# Nanobody design against a bacterial DUF427 domain-containing protein

Target, the DUF427 protein: MKAIWNNKVIAQSNNTVLVQGNEYFPPDSILKEYFSMTELHTTCPLKGVASYYNINVDGDENLEGAWFYPNPKPGYENISNYVAFWNGIKIEHD

Starting nanobody: QVQLQESGGGLVQAGGSLRLSCAASGSIFDLYLMGWYRQAPGKQRELVAHSPSGDEPTYADSVKGRFTISRDNAKNTVYLQMNSLKPEDTAVYYCNARPEEPTSNGGTYWGQGTQVTVSS

Computed backbone of the complex, before any changes:
């Protein structure tokens, strides 16, 4: 499984977790050089409080293009700190 | 299809006030997290304030106590009241609408921006 922005692989893993239609990548599978923290937080009633990364590949920025749950609610511990992608970031299935 | 249109920007002296408006088209207003972002020359776009559909607004530390986000559901409009303006508030201000819960097939909507210039 690969996540792609601006023709670059920004995350890759064979150990993604599918939750509610979203592929969640292990935190050690992201290329951290493309990621930066944001101050945005949103609350999912089922999963808890999401945090967000900005993505920047060679100056091409995707604001808040990735989310993760650092402290997920009970039942979602298996995706703690796992990273999912949206906002035009391409997911390629192997 | 969602369109966002900002208005109310302009030139103002330091210590002054402006009220920005963002009119939303389509049926997104009650289902979306509405927000204001800004981008100063040579800087990255940053969150200023966001208003969840059923929860208290949040603000960037740099604007707390000076800026207030509010909604008018009858007009499908979100406002940013900016008081005690400083030269460092000079930026293009963007309205943003996003689903409160992200999904892989989803994304956000942006307005075209409105210029705010604060002179000394």
């Amino acid at each position: 499984m690969k996540a792609i922005w601006n023709n670059k692989v920004i995350a890759q893993s064979n150990n993604t977790v599918l939750v509610q239609g979203n592929e969640y990548f292990p935190p050690d599978s992201i290329l951290k050089e493309y990621f930066s923290m944001t101050e945005l937080h949103t609350t999912c009633p089922l999963k808890g409080v999401a945090s967000y990364y900005n993505i920047n590949v060679d100056g091409d920025e995707n604001l808040e293009g990735a989310w993760f749950y650092p402290n997920p609610k009970p039942g979602y511990e298996n995706i703690s700190n796992y990273v999912a992608f949206w906002n035009g970031i391409k997911i390629e299935h192997d | 299809q969602v369109q966002l249109q900002e208005s109310g920007g302009g030139l103002v002296q330091a210590g002054g006030s402006l009220r920005l408006s963002c009119a939303a088209s389509g049926s997104i207003f009650d289902l979306y997290l509405m927000g204001w972002y800004r981008q100063a020359p040579g800087k990255q776009r940053e969150l200023v304030a966001h208003s969840p559909s059923g929860d208290e607004p949040t603000y960037a530390d740099s604007v707390k106590g000076r800026f207030t986000i509010s909604r008018d559901n009858a007009k499908n409009t979100v406002y940013l009241q900016m008081n005690s303006l400083k030269p460092e508030d000079t930026a293009v201000y963007y309205c943003n609408a996003r689903p409160e819960e992200p999904t892989s097939n989803g994304g956000t909507y942006w307005g075209q921006g409105t210029q705010v210039t604060v002179s000394s």

In the starting complex, CDR3 lies across target Y52, W67 and W86, hydrogen-bonds to target N22 and N87, and forms salt bridges with target K47 and E64. The framework meets target L40, E61, L63 and E64.

Nothing here is measured in a lab: every structure and every effect is a computed prediction. Numbering is sequential along each chain, and residues belong to the binder unless marked "target". The parent is the best design going into a trial.

## 1. E100L

E100, in CDR3, only grazes target T42. Consider a leucine here, which is predicted to weaken binding greatly. The variant cannot be placed reliably on the target and is dropped. So faint an original contact does not explain the loss.

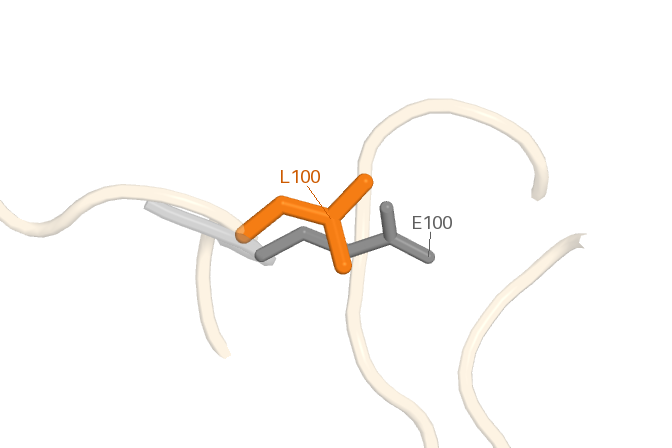
E100L, with the old side chain gray and the new one orange; target residues, blue in close-ups, are too distant to appear. Dashes in these pictures mark polar contacts in a single prediction; the description keeps to bonds found in a majority of the models.

## 2. T108N

T108, in CDR3, rests on target W86 and hydrogen-bonds to target N87 through its backbone. Carrying T108N, the modelled complex appears far more stable than the parent, and the edit is kept.

N108 touches both residues and bonds to target N87 through its side chain, probably because the amide reaches farther than threonine's hydroxyl. Elsewhere, H50 gains a bond to the backbone of target H41, P99 and P102 ease off target W86, and G106 loses its backbone bond to target N87.

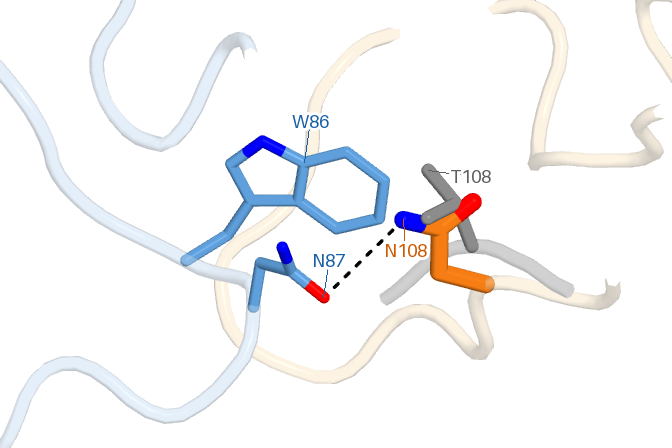
T108N beside target W86 and N87.

## 3. T103S

T103, in CDR3, brushes target N22, W67 and W86. The predicted outcome is essentially no change in affinity, so the parent stays. Serine makes the same light contacts, suggesting that threonine's methyl group adds little.

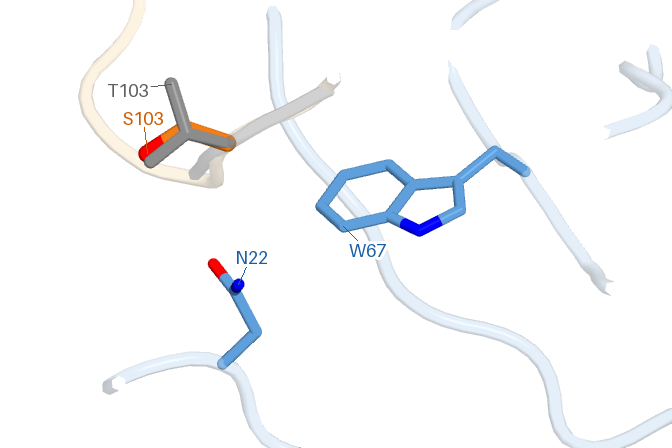
T103S beside target N22 and W67.

## 4. S104N/N108D

S104, in CDR3, bonds to target N22 through both backbone and hydroxyl, while N108 engages target W86 and N87. This pair of edits is expected to worsen binding sharply and is discarded. No dependable pose emerges. Aspartate lacks the amide's hydrogen-bond donor, which may matter at target N87, but neither edit is isolated.

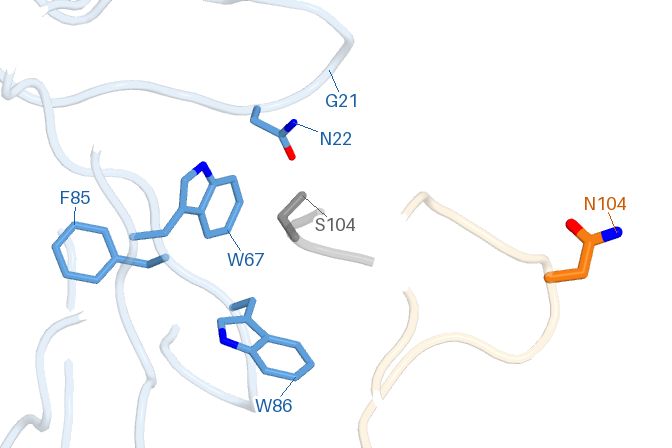
S104N overlaid on the parent's pose, near target N22, W67, F85 and W86.

## 5. L33G/R98Q/T103S/G106N

R98, in CDR3, pairs with target E64 and leans on target W86. Lighter contacts join L33 in CDR1 to target T42, T103 to target N22, W67 and W86, and G106 to target W86. With these edits, the computed complex appears far less stable, and the parent stands. The variant's placement is uncertain. Losing arginine's charge is one plausible cause, as glutamine cannot form a salt bridge.

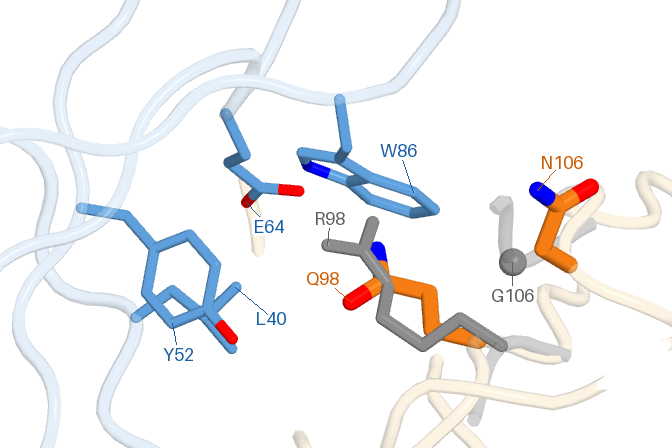
R98Q/G106N overlaid on the parent's pose, near target L40, Y52, E64 and W86.

## 6. L33I/D55Y/E100G/S104G

L33, E100 and CDR2's D55 skim the patch at target T42 and T43, while S104 bonds to target N22. The prediction is a large loss of affinity, and the set is dropped.

I33 and Y55 settle against target T42 and T43 respectively, but G104 makes no lasting contact and E101 leaves target C44. The lost bonds to target N22 may outweigh the added packing, though the edits cannot be separated.

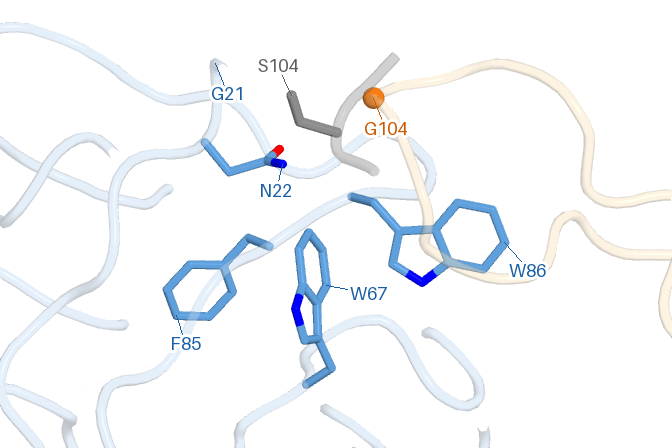
S104G beside target N22, W67, F85 and W86.

## 7. G107I

G107, in CDR3, lightly touches target W86. Consider isoleucine here, which is predicted to bind much more weakly than the parent and is not kept. I107 only grazes target W86 and N87. Backbone bonds from G106 and N108 replace the N108 side-chain bond to target N87, so the bulkier residue may shift this parent's loop unfavorably.

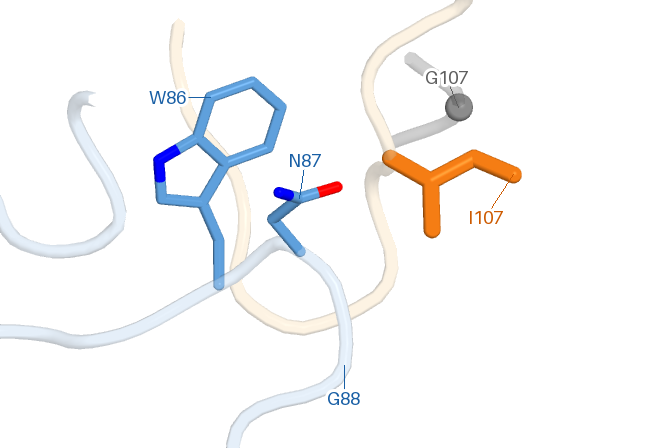
G107I beside target W86, N87 and G88.

## 8. E101R/P102E/T103W/G107E

E101 lies against target C44 and P45, and P102 against target Y52 and W67. T103 and G107 make glancing contacts around target W86. Carrying these CDR3 edits, the modelled complex appears far less stable, and the parent remains. No pose is reliable. An arginine near target K47 and a carboxylate against aromatic rings could both be costly.

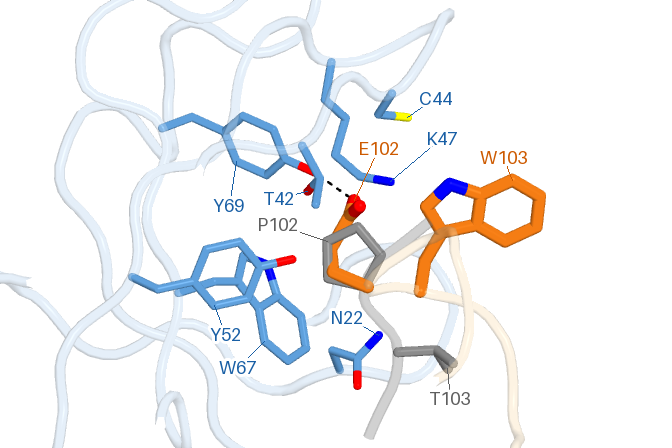
P102E/T103W with target N22, C44, K47, Y52 and W67.

## 9. L33V/R98E/P102T/T103E

R98 forms the salt bridge to target E64, and P102 sits on target Y52 and W67. L33 and T103 touch the target only lightly. The predicted outcome is a steep fall in affinity, so the set is discarded. The variant finds no clear placement. Repulsion between E98 and target E64 is a likely contributor.

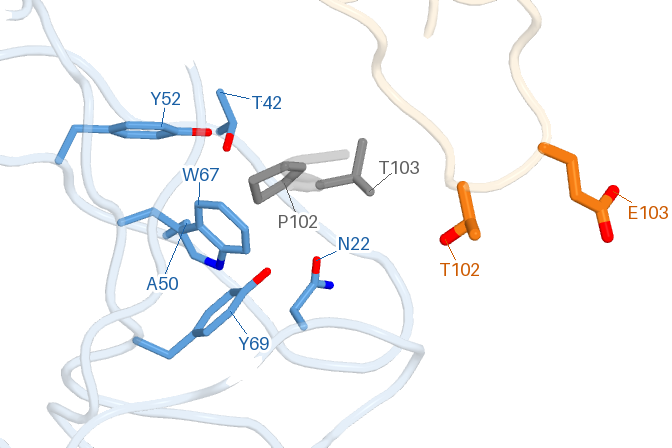
P102T/T103E overlaid on the parent's pose, near target N22, Y52, W67 and Y69.

## 10. I28T/D55Y/T103S/S104Y

I28, in CDR1, has no regular target contact. D55 grazes target T43, T103 brushes target N22, W67 and W86, and S104 bonds to target N22. Together the edits are predicted to improve binding, and all are carried forward.

Y104 keeps the backbone bond to target N22, lies against target I91 and hydrogen-bonds to that residue's backbone. Y55 rests on target T43. Contacts at 28 and 103 are unchanged, so the tyrosines' longer reach probably helps, although neither is tested alone.

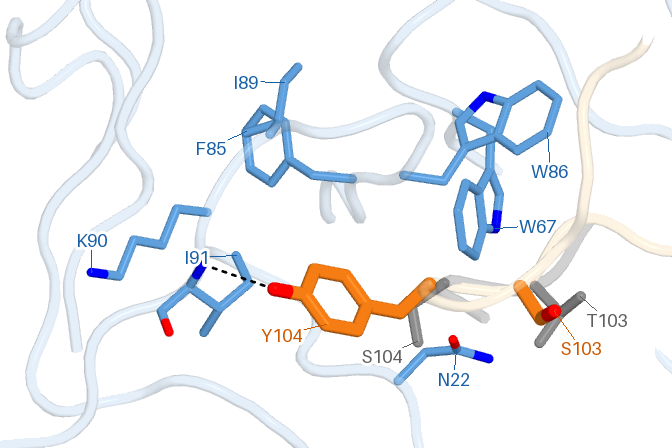
S104Y/T103S with target N22, W67, W86 and I91.

## 11. P52A

P52, in CDR2, makes no persistent contact with the target. Carrying P52A, the modelled complex appears about as stable as the parent, which is retained. Alanine makes none either, which probably accounts for the tolerance.

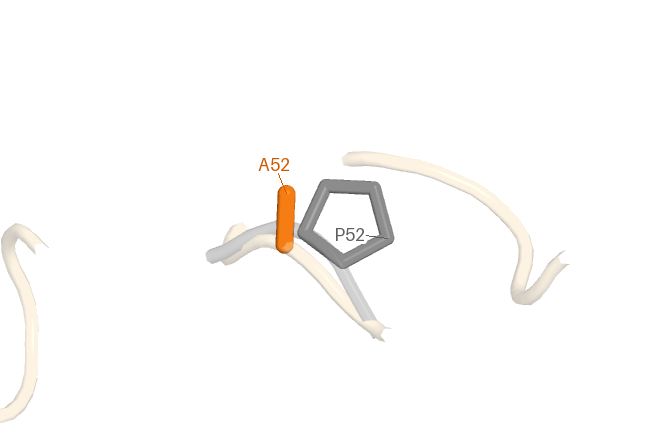
P52A, with no target residue near enough to draw.

## 12. L33V/G106R

L33 skims target L40 and T42, and G106 skims target W86. The computed outcome is a large loss of affinity, and neither edit is kept. V33 sits more closely on target T42, R106 hardly meets target W86, and R98 and P99 gain packing. These contacts do not explain the loss.

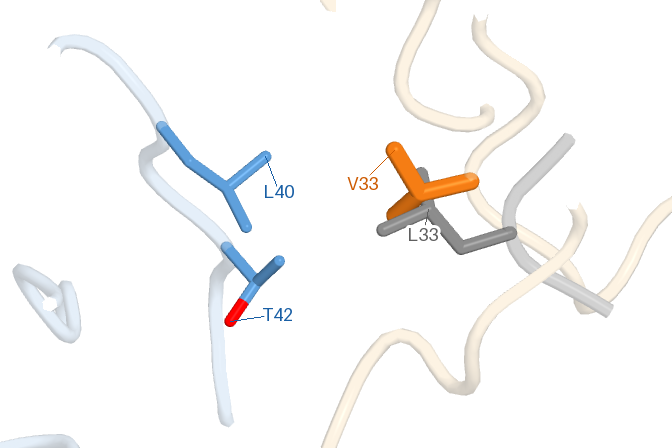
L33V beside target L40 and T42.

## 13. Y104S/N108Y

Y104 engages target N22 and I91, and N108 engages target W86 and N87. Consider this pair of edits, which is expected to weaken binding greatly and is dropped.

S104 retains only the backbone bond to target N22. Y108 touches target W86 and bonds to target E64, but holds target N87 only by its own backbone. H50 loses its bond to target H41. The new contacts seem a poor exchange for those surrendered.

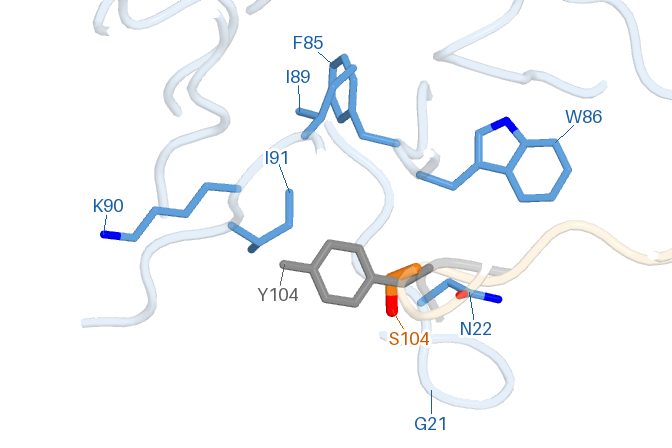
Y104S beside target N22, F85, W86 and I91.

## 14. Y55D/E100D/S103T/Y104S

Y55 rests on target T43, and Y104 engages target N22 and I91. E100 and S103 make only faint contacts. With these edits, the modelled complex appears less stable, so the parent stays. S104 bonds to target N22 but misses target I91, and D55 merely grazes target T43. Contacts at 100 and 103 are unchanged, pointing tentatively to the missing tyrosines.

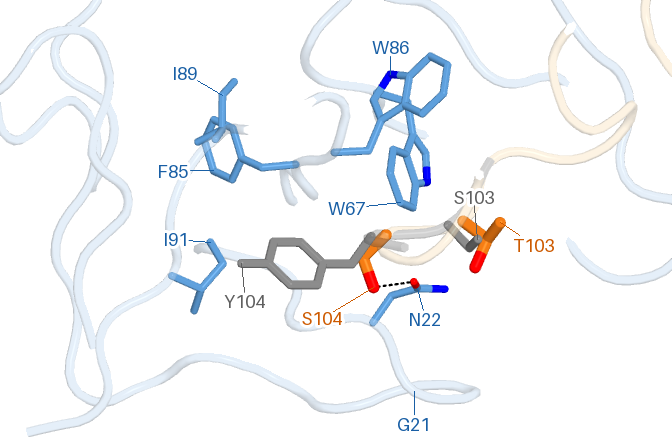
Y104S/S103T with target N22, W67, W86 and I91.

## 15. P102L/Y104S

P102 sits on target Y52 and W67, while Y104 spans target N22 and I91. The predicted outcome is a loss of affinity, and the pair is discarded. L102 keeps the aromatic contacts, both new residues bond to target N22, and S104 also bonds to the backbone of target F85. These bonds may not repay the loss of target I91 and of E101's contact with target C44.

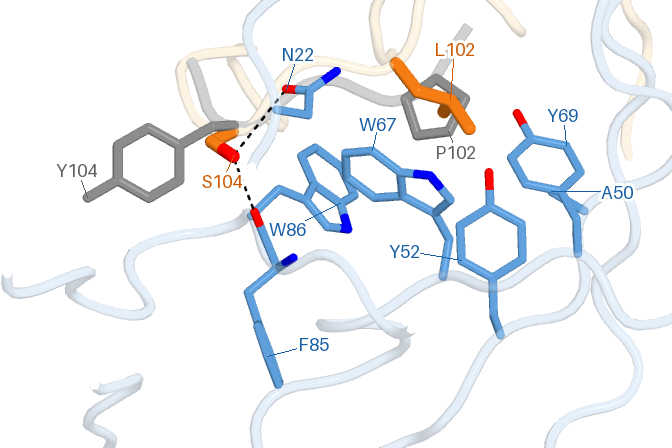
Y104S/P102L with target N22, Y52, W67 and F85.

## 16. T58G/G107I

T58, in CDR2, has no lasting target contact, and G107 brushes target W86. This combination is predicted to strengthen binding and becomes the parent.

Contacts at both positions stay much the same, and E101 leaves target C44, so the gain has no evident explanation. G107I alone fares far worse in trial 7. Its effect may depend on T58G or on the edits from trial 10.

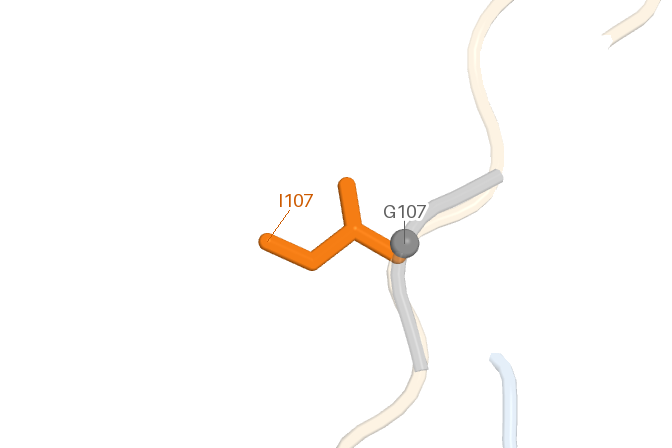
G107I, with no target residue near enough to draw.

## 17. L33Y/Y55W/P102Y/Y104S

L33 skims target L40 and T42, Y55 meets target T43, P102 sits on target Y52 and W67, and Y104 spans target N22 and I91. Carrying these edits, the computed complex appears far less stable, and the parent stands.

Y33 and W55 cover target T42 and T43. Y102 reaches target A50 and Y69 and bonds to target N22, T42 and Y52. However, the contact with target I91, E101's salt bridge to target K47 and N108's bond to target N87 all disappear. The larger rings may displace CDR3 from more valuable interactions.

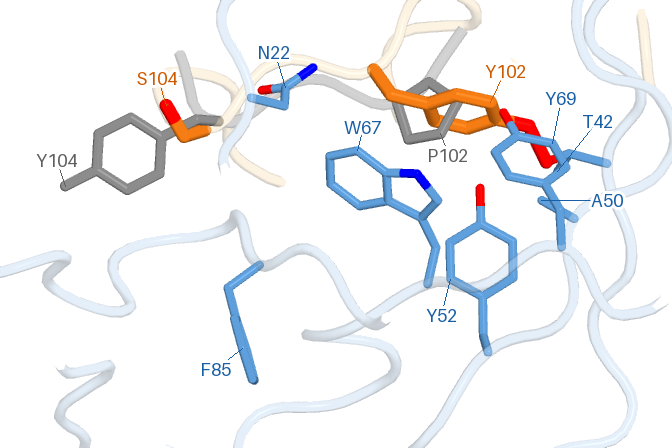
P102Y/Y104S with target N22, T42, A50, Y52, W67 and Y69.

## 18. E100L

E100 still only grazes target T42. On this parent, the predicted outcome of E100L is a loss of affinity, and it is not kept. L100 makes the same faint contact, but N108 loses its bond to target N87. Together with trial 1, this suggests that glutamate supports the loop's shape indirectly.

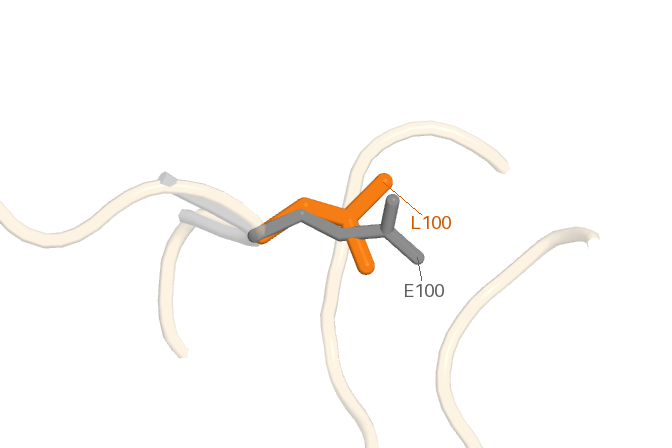
E100L, with no target residue near enough to draw.

## The resulting design

The best design, from trial 16: QVQLQESGGGLVQAGGSLRLSCAASGSTFDLYLMGWYRQAPGKQRELVAHSPSGYEPGYADSVKGRFTISRDNAKNTVYLQMNSLKPEDTAVYYCNARPEEPSYNGINYWGQGTQVTVSS

It carries I28T/D55Y/T58G/T103S/S104Y/G107I/T108N. It is predicted to bind far better than the start, and its interface is modelled with confidence.

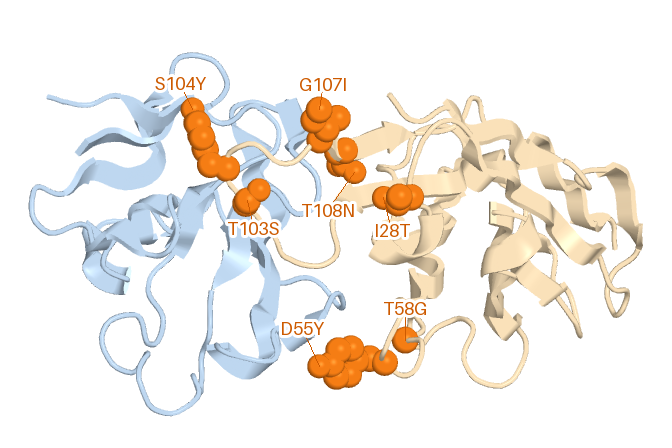
The whole final complex, with the target pale blue, the binder pale orange and side chains that differ from the start as orange spheres.

## What the target wants from a binder

The predictions favor a CDR3 that combines packing on the target's aromatic patch with well-placed polar groups. The clearest case is an amide at 108, resting on target W86 and bonding to target N87. Tyrosines at 104 and 55, reaching target I91 and T43, are favored as part of a set.

The best design also keeps positive R98 opposite target E64, negative E101 opposite target K47, and compact P102 on target Y52 and W67, though none is edited alone. Y37, R45, L47, H50 and W110, all unedited, supply large side chains that cover target L40, L63 and E64.

The predictions disfavor leucine at 100, along with combinations that remove or reverse the charges at 98 and 101, shrink Y104, or give up the N108 side-chain bond. Extra contacts are best avoided when they cost these interactions.